# Nanobody replacements against a Flavobacteriaceae STAS/SEC14 domain-containing protein

Target, a STAS/SEC14 domain-containing protein from Flavobacteriaceae: MEKVYSLNFGNLIFYENYVVSIVNEGVEFKKEENDVLLQIARKHFGNIPYGFISYRMYSYSVDPMVYKESSQEENIKAIAIVSSKEVNNLSFEIEKLFFSKELQHFEQLDEAVNWIKNILDSYRPKKAI

Starting nanobody, numbered sequentially: EVQLVESGGGVVQPGGSLRLSCAASGSISGALLMAWYRQAPGKQRELVALILTEEYPGSADSVKGRFTISRVNAKDTVYLQMNSLRPEDTALYYCYMYYKSSGRGTSYWGQGTLVTVSS

Modelled complex:
């Protein structure tokens, strides 16, 4: 069952092994906001490897240093950013510099979810044939 | 230019069910998010459920397991199936759509449909 956490800076929607974040218009997303997000995700996923999808439907600012913090989360295996074509490619390249794991941009949510699932498959035990 | 029209509200006993519908006057297939909000008298408007495409729904903790949002792009319609209704679910329910084109987002709100849960 999909669950929404409504926070003062946005909404988090939790699925089986990924979370979708929708940050409110005009928010400054910094360490304090990221700490709350990570705390909820740790409680929800425990030790399960998971992906994070930033669904950027509103305009807000992100302190790139939060990606360096998120890189230290053992169970976050990838971050996908979903946004319209208007997003500046240079901005995404800067964010990639701060996140040491897989970070990718998509225009469609389905693309991001599929990419996340593919990465997470590499962390699942596979049976020998 | 896009109008959202809710229907399906009414009076129901505790434990009952209702299905709300939100018909759009234009295509919803490009909408980034569609949602149901509610506002009880004297309360602030709150999110009830959201859906990002036809396949990515989510509901608020207060209604989890009881309410289900669905989105049928081919019909330009969003639904809210409300089961196991409680008196605290009494509110005016609003349909919401967020559409973004050329970097500019527009929020569309319906007029609301009243749901009353009383014994």
């Amino acid at each position: 069952m999909e669950k929404v956490y409504s926070l003062n800076f946005g909404n988090l929607i939790f699925y089986e092994n990924y979370v979708v974040s929708i940050v409110n218009e005009g928010v400054e997303f910094k360490k304090e906001e990221n700490d709350v997000l990570l705390q909820i995700a740790r409680k929800h996923f425990g030790n399960i490897p998971y992906g994070f999808i930033s669904y950027r439907m509103y305009s807000y600012s992100v302190d790139p240093m939060v990606y360096k913090e998120s890189s230290q989360e053992e169970n976050i295996k990838a971050i996908a950013i979903v946004s319209s074509k208007e997003v500046n490619n240079l901005s995404f390249e800067i964010e990639k510099l701060f996140f040491s794991k897989e970070l990718q941009h998509f225009e469609q949510l389905d693309e991001a979810v599929n990419w996340i699932k593919n990465i997470l498959d590499s962390y699942r035990p596979k049976k020998a044939i | 230019e896009v109008q959202l029209v809710e229907s399906g509200g009414g009076v129901v006993q505790p434990g009952g069910s209702l299905r709300l519908s939100c018909a759009a006057s234009g295509s919803i297939s490009g909408a980034l998010l569609m949602a149901w909000y509610r506002q009880a008298p004297g309360k602030q408007r709150e999110l009830v459920a959201l859906i990002l495409t036809e396949e990515y729904p989510g509901s608020a903790d207060s209604v989890k397991g009881r309410f289900t949002i669905s989105r049928v792009n081919a019909k330009d319609t969003v639904y809210l199936q409300m089961n196991s209704l409680r008196p605290e679910d009494t509110a005016l329910y609003y349909c919401y759509m967020y559409y973004k084109s050329s970097g500019r987002g527009t929020s569309y709100w319906g007029q609301g449909t009243l749901v009353t849960v009383s014994s």

All structures and binding effects were computed rather than measured.

## Trp56 and Phe102

With tryptophan in place of Tyr56 (CDR2) and phenylalanine in place of Ser102 (CDR3), expected binding was far weaker than the starting design's. Tyr56 had packed against target Tyr15, Leu109, Asp110 and Val113, hydrogen-bonding to Asp110 and, through its backbone, to Tyr15. Ser102 had only grazed target Glu86. The mutant had no reliable pose, perhaps because tryptophan is bulkier and lacks the hydroxyl.

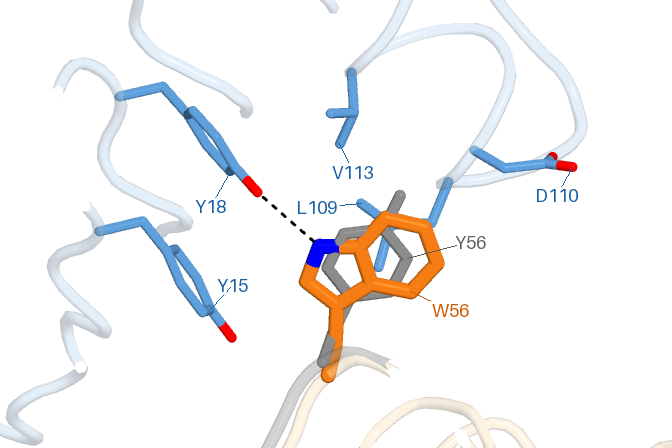
Tryptophan (orange) in place of Tyr56 (gray), with target Tyr15, Leu109, Asp110 and Val113 (blue). Dashes in these pictures mark polar contacts in a single prediction; the text follows the consensus of the predictions, so the two can differ.

## Asp59 and Met96

For aspartate in place of Ser59 (CDR2) and methionine in place of Tyr96 (CDR3), the prediction was strongly unfavorable. Ser59 had paired backbones with target Val4, and Tyr96 had hydrogen-bonded to target Tyr58. No dependable pose emerged. Methionine is a poor substitute for a hydroxyl, and aspartate may have been repelled by target Glu2.

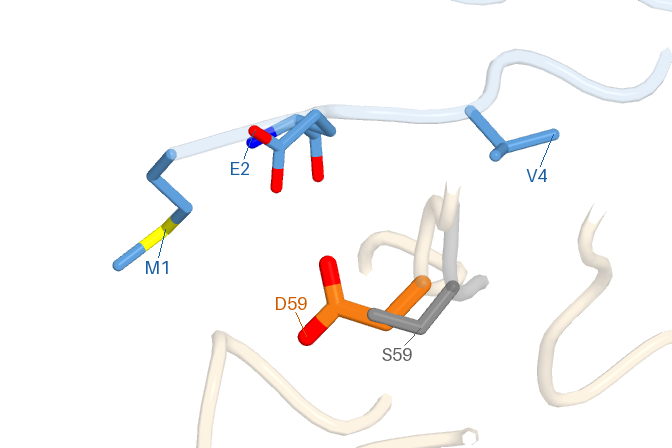
Aspartate in place of Ser59, with target Met1, Glu2 and Val4.

## Val58 and Ile98

Valine in place of Gly58 (CDR2) and isoleucine in place of Tyr98 (CDR3) sent predicted binding sharply downward. Gly58 had lightly touched target Glu2, Val4 and Ile13, while Tyr98 had packed against target Met57 and Tyr58 and hydrogen-bonded to the Met57 backbone. The complex became uncertain, possibly through crowding where glycine had been.

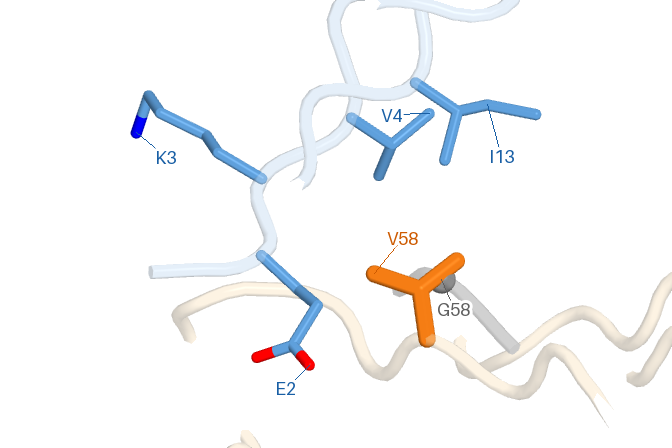
Valine in place of Gly58, with target Glu2, Val4 and Ile13.

## Asn56, Ile96 and Gly102

The mutant with asparagine in place of Tyr56, isoleucine in place of Tyr96 and glycine in place of Ser102 was expected to bind far more weakly than the running best, still the starting design. It could not be placed reliably. Two hydrogen-bonding rings, facing target Asp110 and Tyr58, were removed together, so their contributions could not be separated.

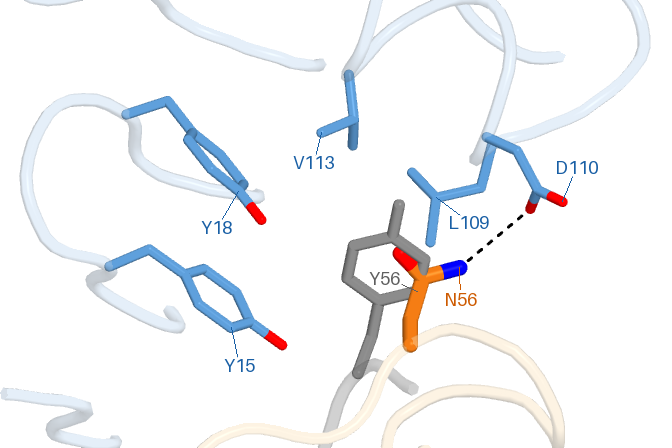
Asparagine in place of Tyr56, with target Tyr15, Leu109 and Asp110.

## Arg50, Val56 and Leu103

For arginine in place of Leu50 (CDR2), valine in place of Tyr56 and leucine in place of Gly103 (CDR3), the computed verdict was very unfavorable. Leu50 had packed against target Val4 and Ile13, and the Gly103 backbone had hydrogen-bonded to target Glu86. No clear pose remained. A charge against nonpolar residues and the lost tyrosine were both plausible causes.

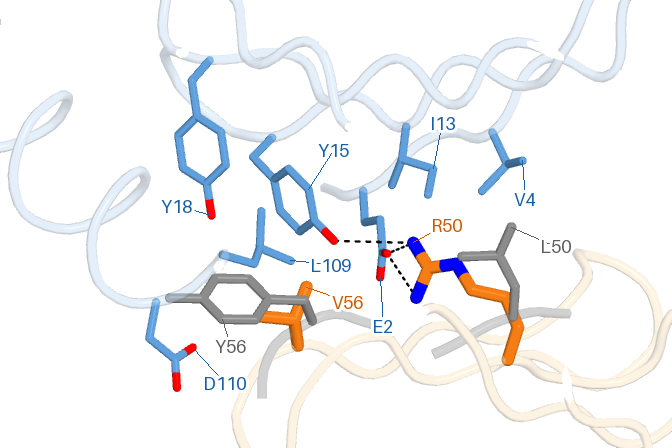
Valine in place of Tyr56 and arginine in place of Leu50, with target Val4, Ile13, Tyr15 and Asp110.

## Ile33 and Asn56

Predicted binding fell steeply with isoleucine in place of Leu33 (CDR1) and asparagine in place of Tyr56. Leu33 had rested on target Met57, and the mutant's pose was unresolved. As isoleucine is chemically close to leucine, the likelier cause was asparagine, which is too short to cover the tyrosine's site.

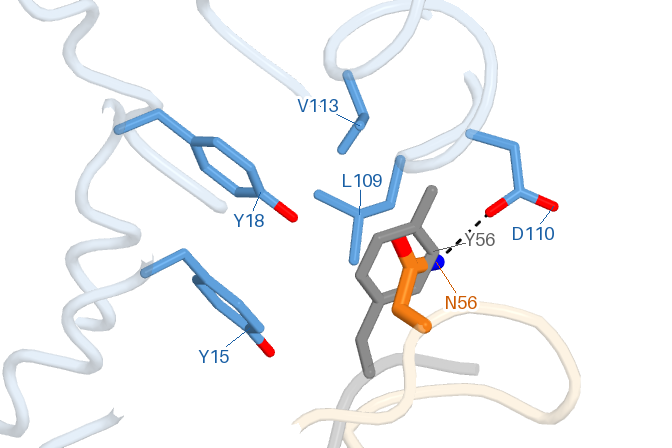
Asparagine in place of Tyr56, with target Tyr15, Asp110 and Val113.

## Glu58, Phe98 and Leu102

With glutamate in place of Gly58, phenylalanine in place of Tyr98 and leucine in place of Ser102, expected binding was far below the running best's. The model gave no trustworthy pose. Phenylalanine retained a ring but could not hydrogen-bond to target Met57, while glutamate may have brought unwelcome bulk and charge near target Glu2.

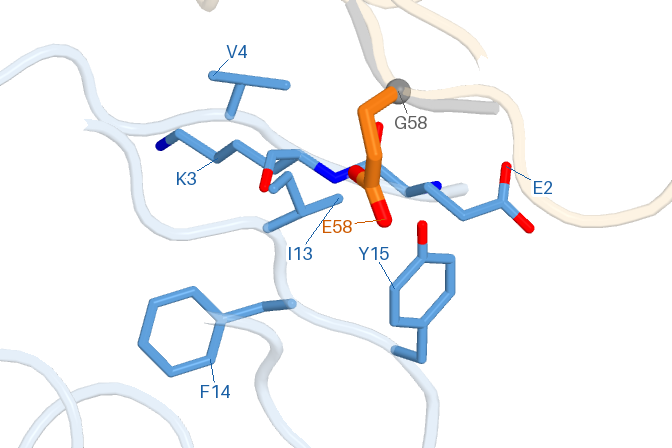
Glutamate in place of Gly58, laid onto the earlier design's pose, with target Glu2, Val4 and Ile13.

## Ile32 and Leu56

The prediction for isoleucine in place of Leu32 (CDR1) and leucine in place of Tyr56 was markedly unfavorable. Leu32 had packed against target Met57 and hydrogen-bonded through its backbone to target Tyr55. The lack of a settled pose suggested that hydrophobicity alone was insufficient at binder position 56, although Ile32 may have contributed.

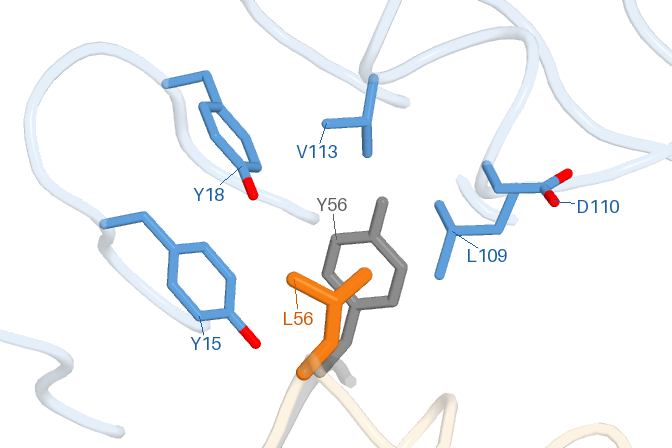
Leucine in place of Tyr56, with target Tyr15, Leu109 and Asp110.

## Asp32 and Phe59

Aspartate in place of Leu32 and phenylalanine in place of Ser59 moved predicted binding upward. Asp32 still packed against target Met57 and hydrogen-bonded to target Tyr55, a suitable partner for a carboxylate. Phe59 paired backbones with target Glu2 as well as Val4, which may have outweighed the loss of the bond between binder Gly103 and target Glu86. Neither replacement was isolated, and both were carried forward in the new running best.

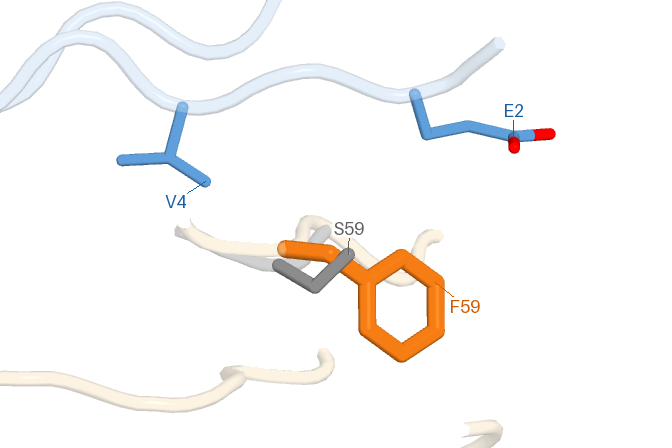
Phenylalanine in place of Ser59, with target Glu2 and Val4.

## Arg55 and Thr57

The mutant with arginine in place of Glu55 and threonine in place of Pro57, both in CDR2, was expected to bind much more weakly than the running best. Glu55 had lain near the like-charged target Asp110, and Pro57 had packed against target Glu2 with a backbone hydrogen bond to Tyr15. No reliable pose was found. Since arginine should suit an acidic neighbor, loss of the loop-stiffening proline seemed the likelier cause.

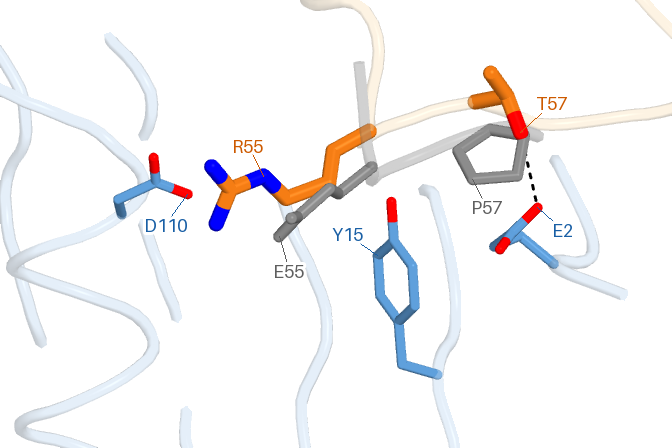
Threonine in place of Pro57 and arginine in place of Glu55, with target Glu2, Tyr15 and Asp110.

## Asp50 and Leu56

For aspartate in place of Leu50 and leucine in place of Tyr56, the computed outcome was highly unfavorable. The binder's position became uncertain. Besides removing the tyrosine again, this mutant set a carboxylate where leucine had met target Val4 and Ile13, probably a costly place to bury a charge.

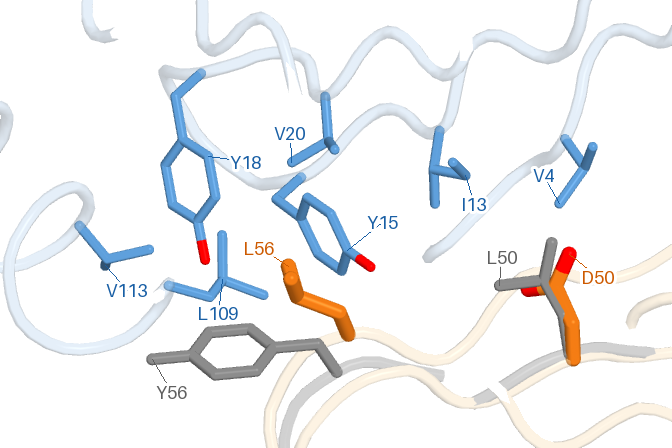
Leucine in place of Tyr56 and aspartate in place of Leu50, laid onto the earlier design's pose, with target Val4, Ile13 and Tyr15.

## Gly56 and Asn58

Glycine in place of Tyr56 and asparagine in place of Gly58 lowered predicted binding greatly. No credible pose remained. The pair removed the ring lying against target Tyr15 and Leu109 and added a side chain near target Ile13, and either change could have unsettled CDR2.

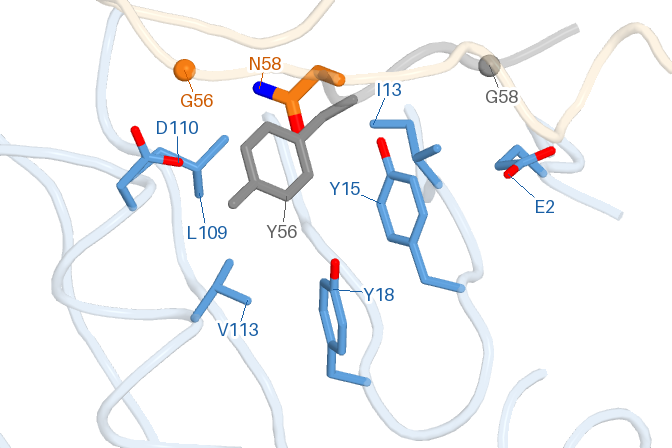
Glycine in place of Tyr56 and asparagine in place of Gly58, laid onto the earlier design's pose, with target Ile13, Tyr15 and Leu109.

## Met33, Arg102 and Lys104

With methionine in place of Leu33, arginine in place of Ser102 and lysine in place of Arg104 (CDR3), expected binding was stronger than the running best's. Met33 packed against target Met57 as leucine had, and binder positions 102 and 104 had no persistent target contact before or after. The contacts did not explain the gain. All three replacements were carried forward.

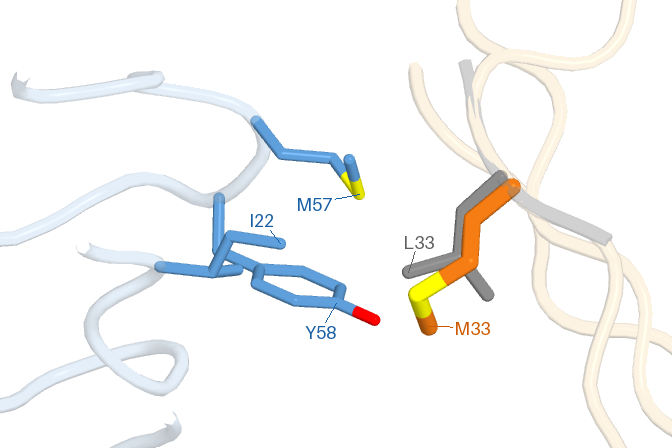
Methionine in place of Leu33, with target Ile22, Met57 and Tyr58.

## Asn58 and Thr96

The prediction for asparagine in place of Gly58 and threonine in place of Tyr96 was strongly unfavorable. The pose was indeterminate even with binder Tyr56 intact. Threonine's hydroxyl probably could not reach target Tyr58, and asparagine may not have fitted the space or backbone shape available to glycine.

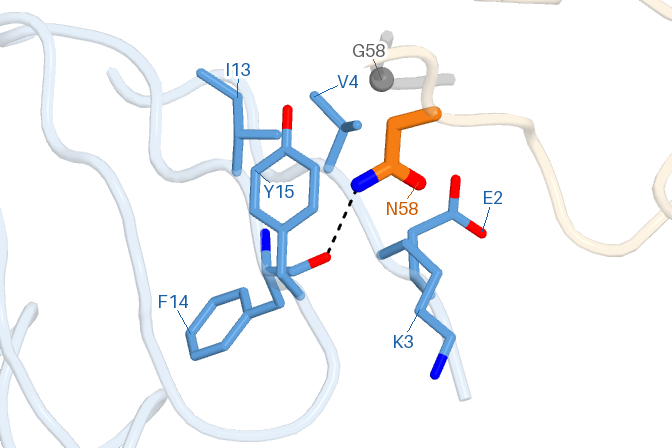
Asparagine in place of Gly58, with target Glu2, Val4 and Ile13.

## Arg55 and Val98

Predicted binding rose with arginine in place of Glu55 and valine in place of Tyr98. Arg55 turned the like-charge pairing with target Asp110 into a salt bridge, a plausible source of the gain. Val98 lost the hydrogen bond but still packed against target Met57 and Tyr58. Binder Asp32 gained packing against target Tyr55, as did binder Lys100 against Met57. Both replacements joined the running best. In hindsight, the earlier losses involving these positions may have owed more to the accompanying replacements of Pro57 and Gly58.

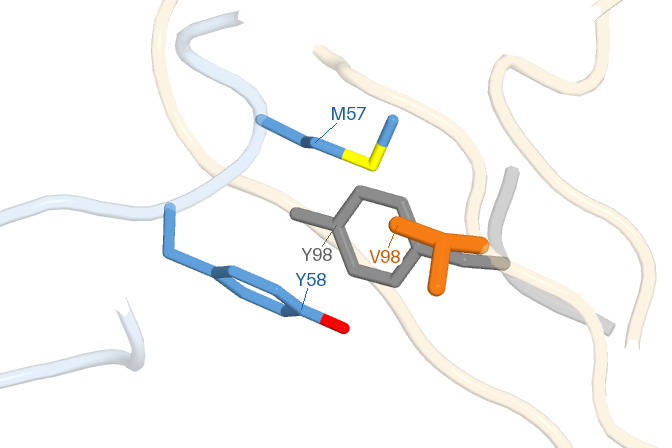
Valine in place of Tyr98, with target Met57 and Tyr58.

## Phe100 and Tyr101

With phenylalanine in place of Lys100 and tyrosine in place of Ser101, both in CDR3, expected binding was far weaker than the running best's. Lys100 had packed against target Met57 and Ser84, whereas Phe100 retained only Met57. Neither Ser101 nor Tyr101 made lasting contact. A flexible, charged side chain may better suit this partly polar site, but the contacts hardly explained so large a loss.

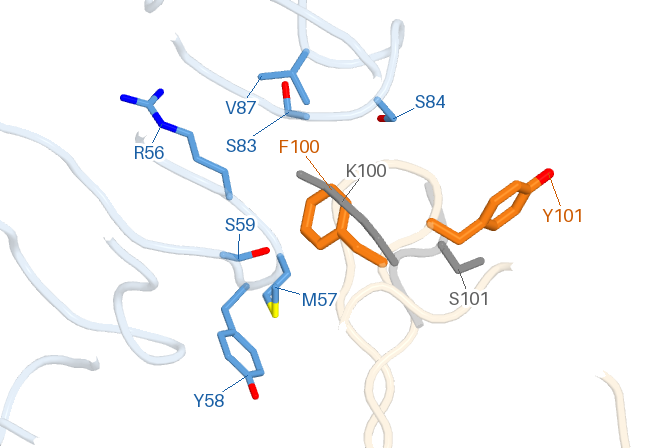
Phenylalanine in place of Lys100 and tyrosine in place of Ser101, with target Met57 and Ser84.

## Trp50, Arg52 and Pro58

For tryptophan in place of Leu50, arginine in place of Leu52 (CDR2) and proline in place of Gly58, the computed verdict was very unfavorable. Leu52 had packed against target Ile22, Tyr55 and Leu109. No dependable pose survived. Extra bulk against target Val4 and Ile13, a charge in a hydrophobic site and a constrained backbone could each have been responsible.

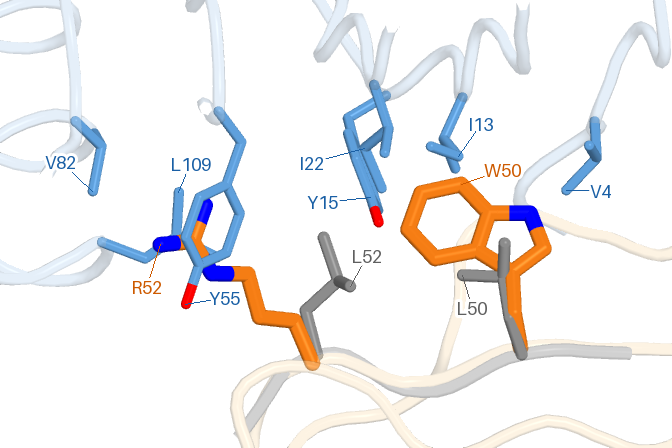
Arginine in place of Leu52 and tryptophan in place of Leu50, laid onto the earlier design's pose, with target Val4, Ile13, Ile22 and Leu109.

## Overall best design

The best design carried Asp32, Met33, Arg55, Phe59, Val98, Arg102 and Lys104. It was predicted to bind far better than the starting nanobody, with a confidently modelled interface in which Phe59 also packed against target Met1, and Arg102 against target Glu86.

Its sequence: EVQLVESGGGVVQPGGSLRLSCAASGSISGADMMAWYRQAPGKQRELVALILTERYPGFADSVKGRFTISRVNAKDTVYLQMNSLRPEDTALYYCYMVYKSRGKGTSYWGQGTLVTVSS

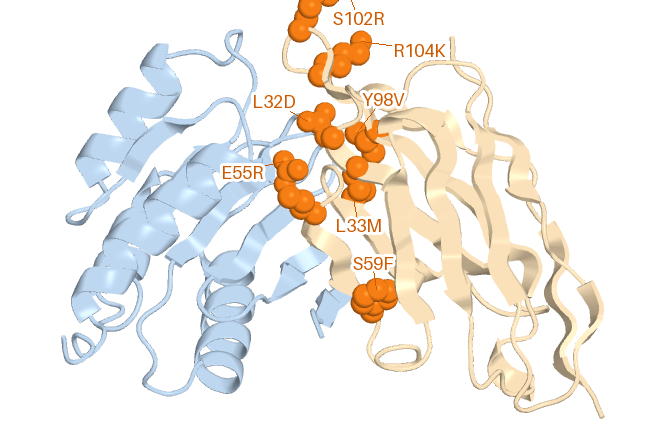
The final complex, with the target pale blue, the binder pale orange and side chains differing from the start as orange spheres.

## What the predictions favored

The predictions favored an interface built around CDR2. This meant Tyr56 against target Tyr15, Leu109, Asp110 and Val113, leucines at binder positions 50 and 52 on the hydrophobic surface around target Ile13 and Ile22, and a positive charge at binder position 55 facing Asp110. Binder Pro57 and Gly58 led into Phe59, which paired backbones with target Glu2 and Val4. Framework Asp61 added a salt bridge to target Lys3.

Around target Met57, the favored binder offered nonpolar packing from Met33 and Val98, together with the flexible Lys100. Its Asp32 and Tyr96 hydrogen-bonded to target Tyr55 and Tyr58, respectively.

The predictions argued against replacing binder Tyr56, Pro57, Gly58 or Tyr96, adding charge or bulk at position 50 or charge at 52, and placing aromatic rings at both 100 and 101. Because every mutant combined replacements, these preferences remained inferences, best supported for the repeatedly varied Tyr56 and Gly58.